# Reworking a nanobody against a bacterial HNH endonuclease

Target, a bacterial HNH endonuclease (possibly one domain of it): MAKFRPSAELRRALSEQANGRCEYCQCPEAFSPQIFSVEHVIPQSRGGSDDTQNLAFSCQGCNGFKSIRVDALDPATGKRTTLFHPRLHVWAEHFDWDENGQYIIGLTPIGRVTVALLRLNRDYVVNLRKLLVLAGEHPPT

Starting binder, a 115-residue nanobody: QVQLQESGGGLVQAGGSLRLSCAVSGIIFALYRMYWYRQAPGKQRELVAIITPGGDTTYADSAKGRFTISRDNTKNTVYLQMDNLKPEDTAVYYCNAKRGNTQYWGQGTQVTVSS

Modelled complex:
Amino acid sequence: MAKFRPSAELRRALSEQANGRCEYCQCPEAFSPQIFSVEHVIPQSRGGSDDTQNLAFSCQGCNGFKSIRVDALDPATGKRTTLFHPRLHVWAEHFDWDENGQYIIGLTPIGRVTVALLRLNRDYVVNLRKLLVLAGEHPPT
Amino acid sequence: QVQLQESGGGLVQAGGSLRLSCAVSGIIFALYRMYWYRQAPGKQRELVAIITPGGDTTYADSAKGRFTISRDNTKNTVYLQMDNLKPEDTAVYYCNAKRGNTQYWGQGTQVTVSS
């Protein structure tokens, strides 16, 4: 399988479009110990294209938990539901922050399955959000 | 002036039901996400339920299966139907309207569940 290698210009453009934040968990790259990458929303193993409409700026944690998956069962409705797609969906329509800016709340079936499957509230990210709130860097505006 | 006014609270025996209402004026109600929160004495305020403008609902674990949030955009009112009430549901219940960075709170209504 040919390896996809995005250009520096493409990575920069996607990062700028995402305001330097992971398009799933909203973690800022600038305060993360590892660089973020350009990832397929629909994986190549499932026929996903290399077109920019199938690419997202993602932290390594979210990419790892997502793996090759594109849907999951929504625990509230019992129905198989697509994961959040950064090129097709609007983040604020599917997610909100809790009162203290520490946890992501899934507002819709898409939001709930994505929070659960990508573990958007894993300890590392919640702890980082707590520190970023104190520093005035979170939540994103 | 924006007003959120909760009603329908009161004293009820365990196993009973109450329906809370929150009448909203001064905003375009249909555009706002609506929330119910509660706060028991000595505890932190906690989320109970959310309903989006599109009608999608989300519940805290403590509310799932017993509580139902709904809205009537023609009456600018959000509701919380609370069934099979338990003493631990005793709290002041608040409605909250949120759009972008703007939010408004009601004054709260007391719910007391006796055993």
């Amino acid at each position: 399988m040919a390896k996809f290698r995005p250009s520096a210009e493409l990575r920069r453009a996607l990062s700028e479009q995402a305001n330097g934040r992971c398009e799933y968990c909203q973690c800022p790259e600038a305060f993360s110990p590892q660089i973020f990458s350009v990832e397929h929303v629909i994986p190549q193993s499932r026929g996903g294209s290399d077109d920019t409409q199938n690419l997202a700026f993602s932290c390594q944690g979210c990419n790892g938990f997502k793996s090759i998956r594109v849907d999951a069962l929504d625990p509230a409705t019992g129905k198989r539901t697509t994961l959040f797609h950064p090129r097709l969906h609007v983040w604020a329509e599917h997610f909100d922050w809790d009162e203290n800016g520490q946890y992501i709340i899934g507002l819709t079936p898409i939001g709930r399955v994505t929070v659960a499957l990508l573990r958007l509230n894993r300890d590392y990210v919640v702890n980082l959000r707590k520190l970023l709130v104190l520093a005035g860097e979170h939540p994103p505006t | 002036q924006v007003q959120l006014q909760e009603s329908g609270g009161g004293l009820v025996q365990a196993g009973g039901s109450l329906r809370l209402s929150c009448a909203v004026s001064g905003i375009i109600f249909a555009l706002y996400r609506m929330y119910w929160y509660r706060q028991a004495p000595g505890k932190q305020r906690e989320l109970v339920a959310i309903i989006t403008p599109g009608g999608d609902t989300t519940y805290a674990d403590s509310a799932k299966g017993r509580f139902t949030i709904s809205r009537d955009n023609t009456k600018n009112t959000v509701y919380l139907q609370m069934d099979n009430l338990k003493p631990e549901d005793t709290a002041v219940y608040y409605c909250n309207a949120k759009r972008g960075n703007t939010q408004y709170w009601g004054q709260g209504t007391q719910v007391t569940v006796s055993s």

The site on the target mixes charge and grease: acidic Asp96 and hydrophobic Ile105 lie on strands, Glu99 and Leu107 on loops, and Arg112 on a helix. Residues are numbered sequentially along each chain, not by an antibody scheme. All structures and changes in binding here are computed, not measured.

At the start, the binder's Arg33, Tyr35 and Lys98 converge on the target's Asp96, and framework Arg45 pairs with the target's Glu99. The binder's CDR2 lies along the target from Ile105 to Thr108 and reaches Arg112. Each variant is built on the running best and compared with it.

## p.Asp56Ala/p.Thr57Val

In the binder's CDR2, Asp56 rests against the target's Thr108, while the backbone of Thr57 hydrogen-bonds to the target's Arg112. The variant is likely a far poorer binder than the starting design, which stays.

It has no reliable docking position. Valine keeps the backbone bonding groups, so the trouble may be altered loop shape or lost polar side chains. Neither replacement can be singled out.

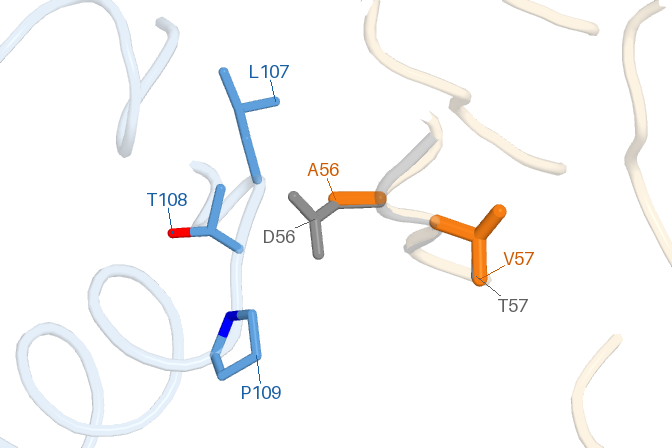
p.Asp56Ala/p.Thr57Val laid onto the earlier pose near target Leu107, Thr108 and Pro109, with old side chains gray, new ones orange and target residues blue. Only one of the repeated predictions is pictured each time, with dashes for its possible hydrogen bonds; the text goes by what most predictions agree on, which may be fewer bonds.

## p.Pro53Arg

Pro53, in the binder's CDR2, has no lasting contact with the target. The predicted outcome is a gain of affinity, and Arg53 is carried forward.

The arginine makes no lasting contact either. A positive charge may suit this acidic site, or removing proline may relax the loop, but the contacts don't say.

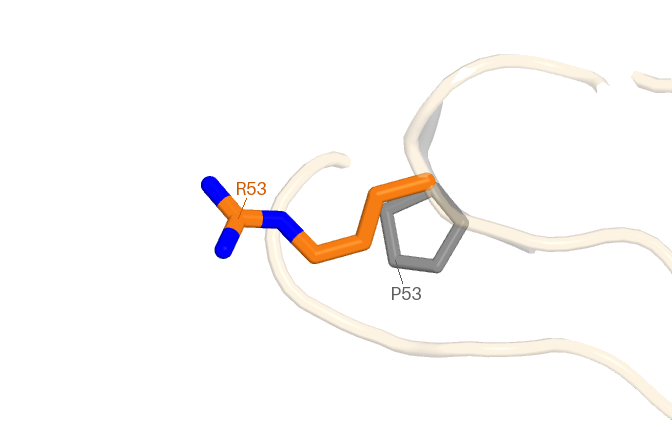
p.Pro53Arg, with no target residue close enough to draw.

## p.Ala30Ser/p.Arg99Glu

Neither the binder's Ala30 in CDR1 nor its Arg99 in CDR3 engages the target consistently. By the model's reckoning, this variant binds more strongly, and both replacements are kept.

The new side chains also stay off the target, leaving the gain unexplained and the credit undivided.

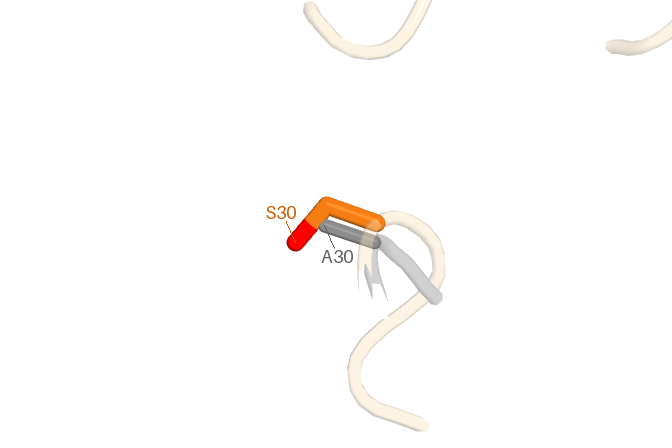
The p.Ala30Ser replacement, with no target residue within drawing range.

## p.Tyr35Phe

The binder's Tyr35, in CDR1, hydrogen-bonds to the target's Asp96. Phenylalanine here may render the binder much less potent at binding, so tyrosine stays.

Phe35 only grazes the target's Asp96 and Ile105, although the binder's Lys98 gains a hydrogen bond to the backbone of target Trp97. In this setting, the ring seems to give up its hydroxyl bond without finding enough packing in return.

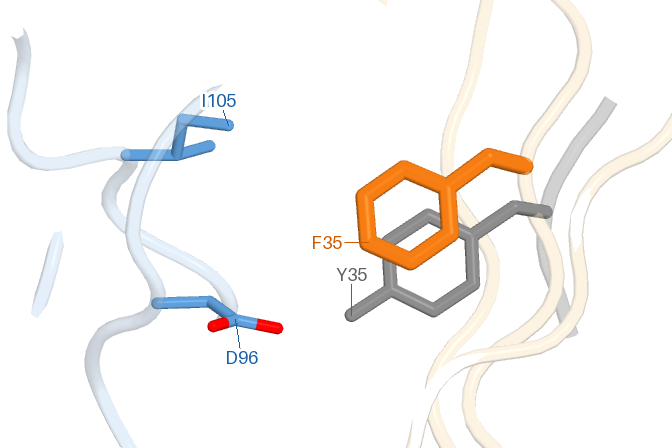
p.Tyr35Phe beside target Asp96 and Ile105.

## p.Arg33Asp/p.Thr52Met

The binder's Arg33, in CDR1, forms a salt bridge with the target's Asp96, hydrogen-bonds to the backbone of Ala92, and packs against Asp96 and Leu107. Its Thr52, in CDR2, also leans on target Leu107. Predicted binding is greatly weakened, and the pair is dropped.

The model cannot place this variant with confidence. Putting one carboxylate opposite another is the obvious suspect, though the larger methionine could also crowd the interface.

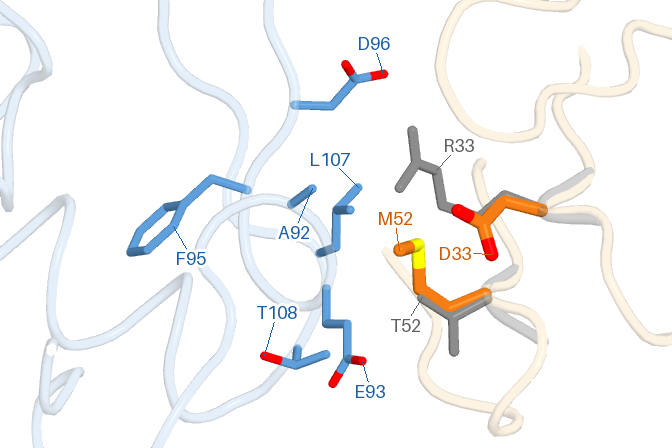
p.Arg33Asp/p.Thr52Met laid onto the earlier pose, near target Ala92, Asp96 and Leu107.

## p.Asp56Tyr/p.Thr58Ser

The binder's Asp56 touches target Thr108. Its CDR2 neighbour Thr58 hydrogen-bonds to the target's Arg112 and to the backbone of Gly106 and Leu107. This is likely a far poorer binder, and the running best stands.

No dependable pose emerges. Serine keeps a hydroxyl but loses the methyl that may help orient it, while tyrosine adds considerable bulk. Either could unsettle CDR2.

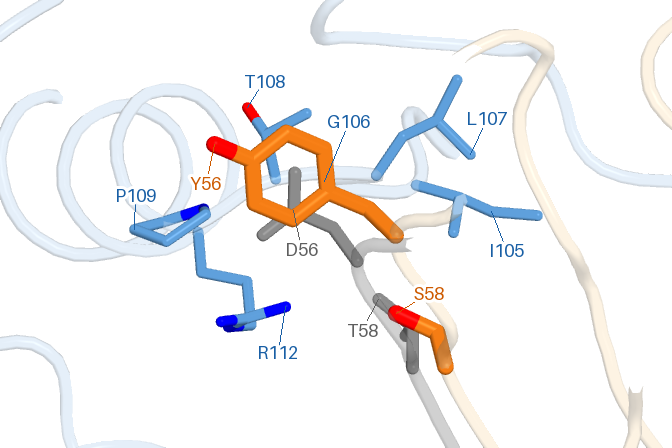
p.Asp56Tyr/p.Thr58Ser by target Gly106, Leu107, Thr108 and Arg112.

## p.Leu31Asp

Leu31, in the binder's CDR1, makes no regular contact with the target. The prediction is a gain of affinity, and Asp31 joins the running best.

Asp31 doesn't engage the target itself, but the binder's Arg53 now forms a salt bridge with target Glu93. The benefit may be indirect, through the positioning of neighbouring loops.

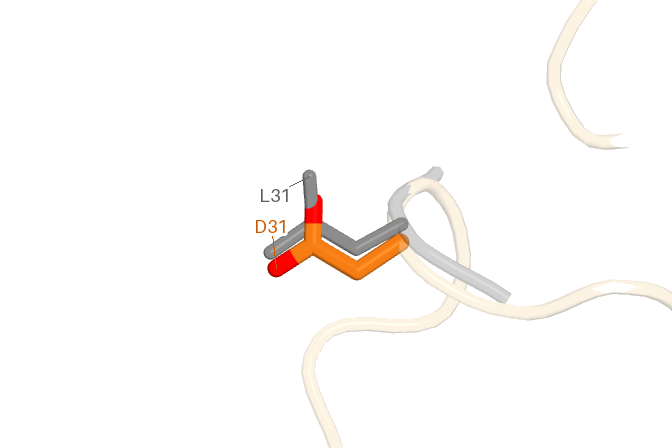
p.Leu31Asp, with no target residue near enough to show.

## p.Ile50Val/p.Asn101Leu

The binder's Ile50, in CDR2, packs against target Leu107, while Asn101 in CDR3 has no settled partner. By the model's reckoning, the variant is a much weaker binder, and it is set aside.

Val50 still meets Leu107, and Leu101 finds no partner. The binder's Leu47 gains packing on target Ile105, and its Thr58 on Gly106 and Arg112, but the Arg53 bridge to target Glu93 disappears. Losing that bridge or exposing a greasy leucine might contribute; the two replacements cannot be separated here.

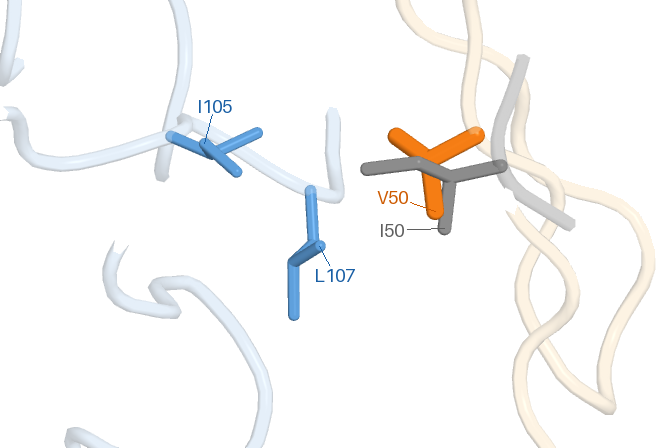
p.Ile50Val next to target Ile105 and Leu107.

## p.Tyr35Phe with Asp31 in place

The binder's Tyr35 still hydrogen-bonds to target Asp96 in the updated running best. Here phenylalanine is expected to make binding less potent, and it is not kept.

Again the ring only brushes the target's Asp96 and Ile105. The binder's Leu47 picks up target Ile105, and its Lys98 and Asn101 bond to the backbone of target Trp97 and Pro140, respectively. These gains apparently fail to offset losing the hydroxyl bond, the Arg53 salt bridge and the packing of Asp56 on target Thr108.

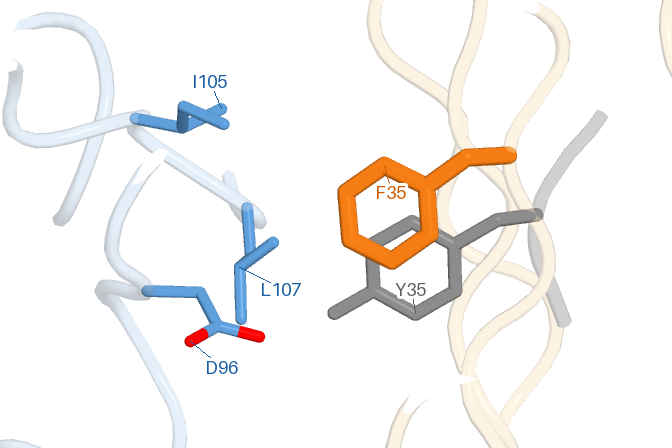
p.Tyr35Phe among target Asp96, Ile105 and Leu107.

## p.Thr58Glu/p.Asn101Gln

The binder's Thr58 bonds to the target's Gly106, Leu107 and Arg112, whereas its Asn101 has no stable contact. Modelled binding is sharply weakened, so both original residues remain.

The variant has no convincing pose. Glutamate might seem a natural partner for Arg112, but it is longer than threonine and cannot donate a hydrogen bond to a backbone carbonyl. That is a plausible cause, although Gln101 may contribute.

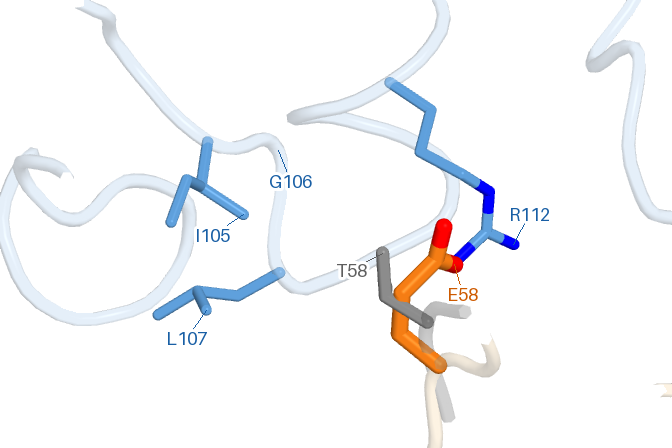
p.Thr58Glu facing target Gly106, Leu107 and Arg112.

## p.Tyr35Ile/p.Asp56Trp

These replacements remove the binder's Tyr35, bonded to target Asp96, and its Asp56, resting on target Thr108. The result is likely a far poorer binder and is discarded.

Its placement on the target is uncertain. Isoleucine offers neither hydroxyl nor ring, and tryptophan is much larger than aspartate, so two parts of the interface may be disturbed at once.

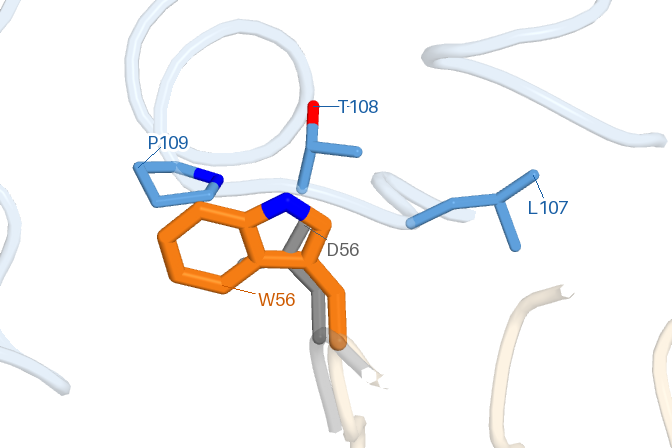
p.Asp56Trp near target Leu107, Thr108 and Pro109.

## p.Arg53Glu/p.Asp56Trp

The binder's Arg53 pairs with target Glu93, and its Asp56 sits against target Thr108. A large loss of affinity is predicted, and neither replacement is retained.

Trp56 packs on the target's Thr108 and Pro109, and the binder's Tyr35 gains packing on Asp96, but Glu53 has no partner. The binder also loses the Thr57 bond to target Arg112, the Thr58 bond to Gly106 and the Arg33 packing on Leu107. Charge repulsion, a CDR2 displaced by the large ring, or both could be responsible.

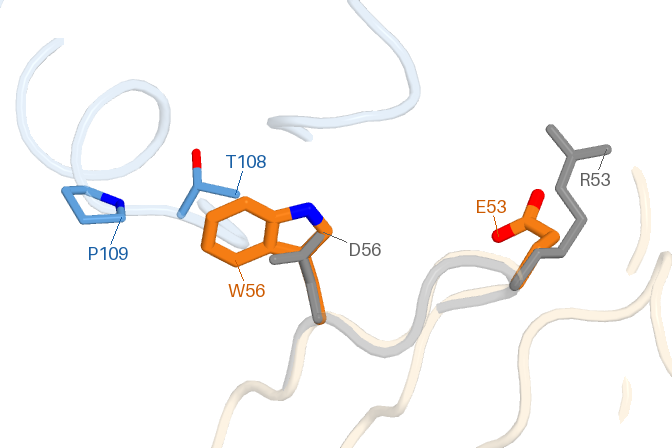
p.Arg53Glu/p.Asp56Trp by target Thr108 and Pro109, with the old binder laid onto the new pose.

## p.Tyr35Val/p.Ile50Val

The binder's Tyr35 bonds to target Asp96, and its Ile50 packs against target Leu107. By the model's reckoning, the double valine binds much more weakly, leaving the running best unchanged.

Val50 keeps its contact and the binder's Arg33 gains packing on Asp96, but Val35 no longer engages the target. It is probably too short.

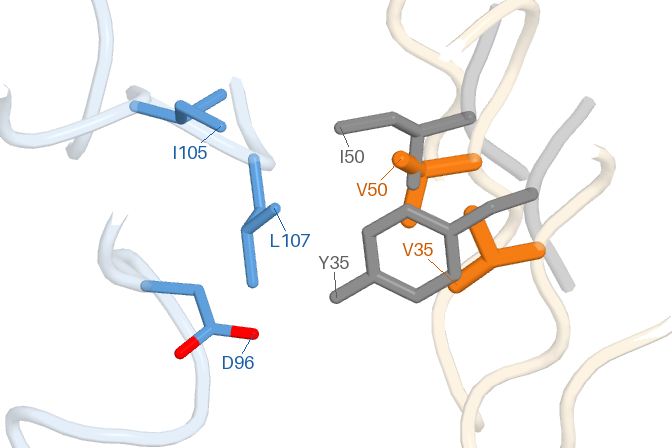
p.Tyr35Val/p.Ile50Val opposite target Asp96, Ile105 and Leu107.

## p.Tyr35Phe/p.Ile50Val

The same two binder residues change: Tyr35, the partner of target Asp96, and Ile50, the partner of target Leu107. This pair may render the binder more potent at binding, and it becomes the running best.

Phe35 now packs properly on target Ile105, as does the binder's Leu47, while Val50 holds Leu107. The binder's Tyr37 gains a bond to the backbone of target Glu99, and its Arg33 packs on Asp96. Gone are the Arg53 bridge, the Asp56 packing and the Thr58 bond to target Leu107.

Phe35 alone lowered predicted affinity on this same background, so Val50 makes the difference. Trimming one methyl group plausibly lets the ring settle against Ile105.

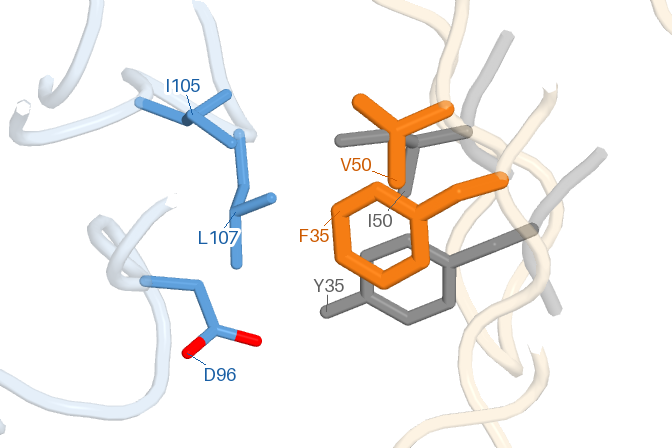
p.Tyr35Phe/p.Ile50Val alongside target Asp96, Ile105 and Leu107.

## p.Phe35His

The binder's Phe35 packs against target Ile105. With histidine, predicted binding is greatly weakened, and phenylalanine stays.

The model finds no trustworthy pose. A smaller, more polar ring is probably a poor match for the isoleucine surface.

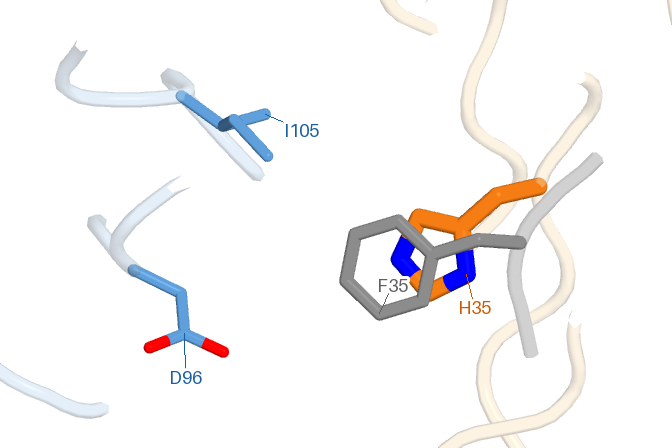
p.Phe35His near target Asp96 and Ile105.

## What this target wants

The overall best carries p.Ala30Ser/p.Leu31Asp/p.Tyr35Phe/p.Ile50Val/p.Pro53Arg/p.Arg99Glu. It is predicted to bind far better than the start, with a confidently modelled interface.

Final binder: QVQLQESGGGLVQAGGSLRLSCAVSGIIFSDYRMFWYRQAPGKQRELVAVITRGGDTTYADSAKGRFTISRDNTKNTVYLQMDNLKPEDTAVYYCNAKEGNTQYWGQGTQVTVSS

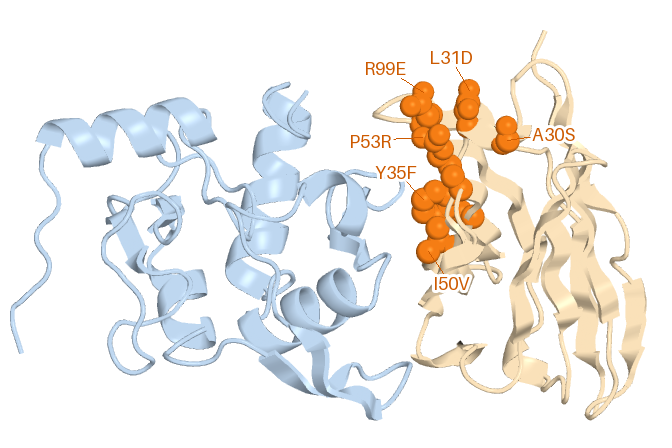
The final complex, with the target pale blue, the binder pale orange and side chains that differ from the start as orange spheres.

The predictions favor positive charge facing the target's acids: binder Arg33 and Lys98 at Asp96, and Arg45 at Glu99. They favor a fitted hydrophobic patch, with binder Phe35 and Leu47 on target Ile105, and Val50 and Thr52 on Leu107. Position 35 does best as phenylalanine when paired with Val50, and as tyrosine beside Ile50.

Hydrogen bonds complete the modelled interface. The binder's Thr57 backbone and Thr58 hold target Arg112, with Thr58 also reaching Gly106, while Tyr37, Lys98, Asn101 and Gln103 bond to the target's backbone. Ser30, Asp31, Arg53 and Glu99 in the binder are worth keeping, though none ends with a direct contact.

The predictions argue against aliphatic residues or histidine at binder position 35. They also discourage acids at 33 or 53 and changes across 56 to 58, although those were only tried in pairs. Above all, they favor choosing positions 35 and 50 together.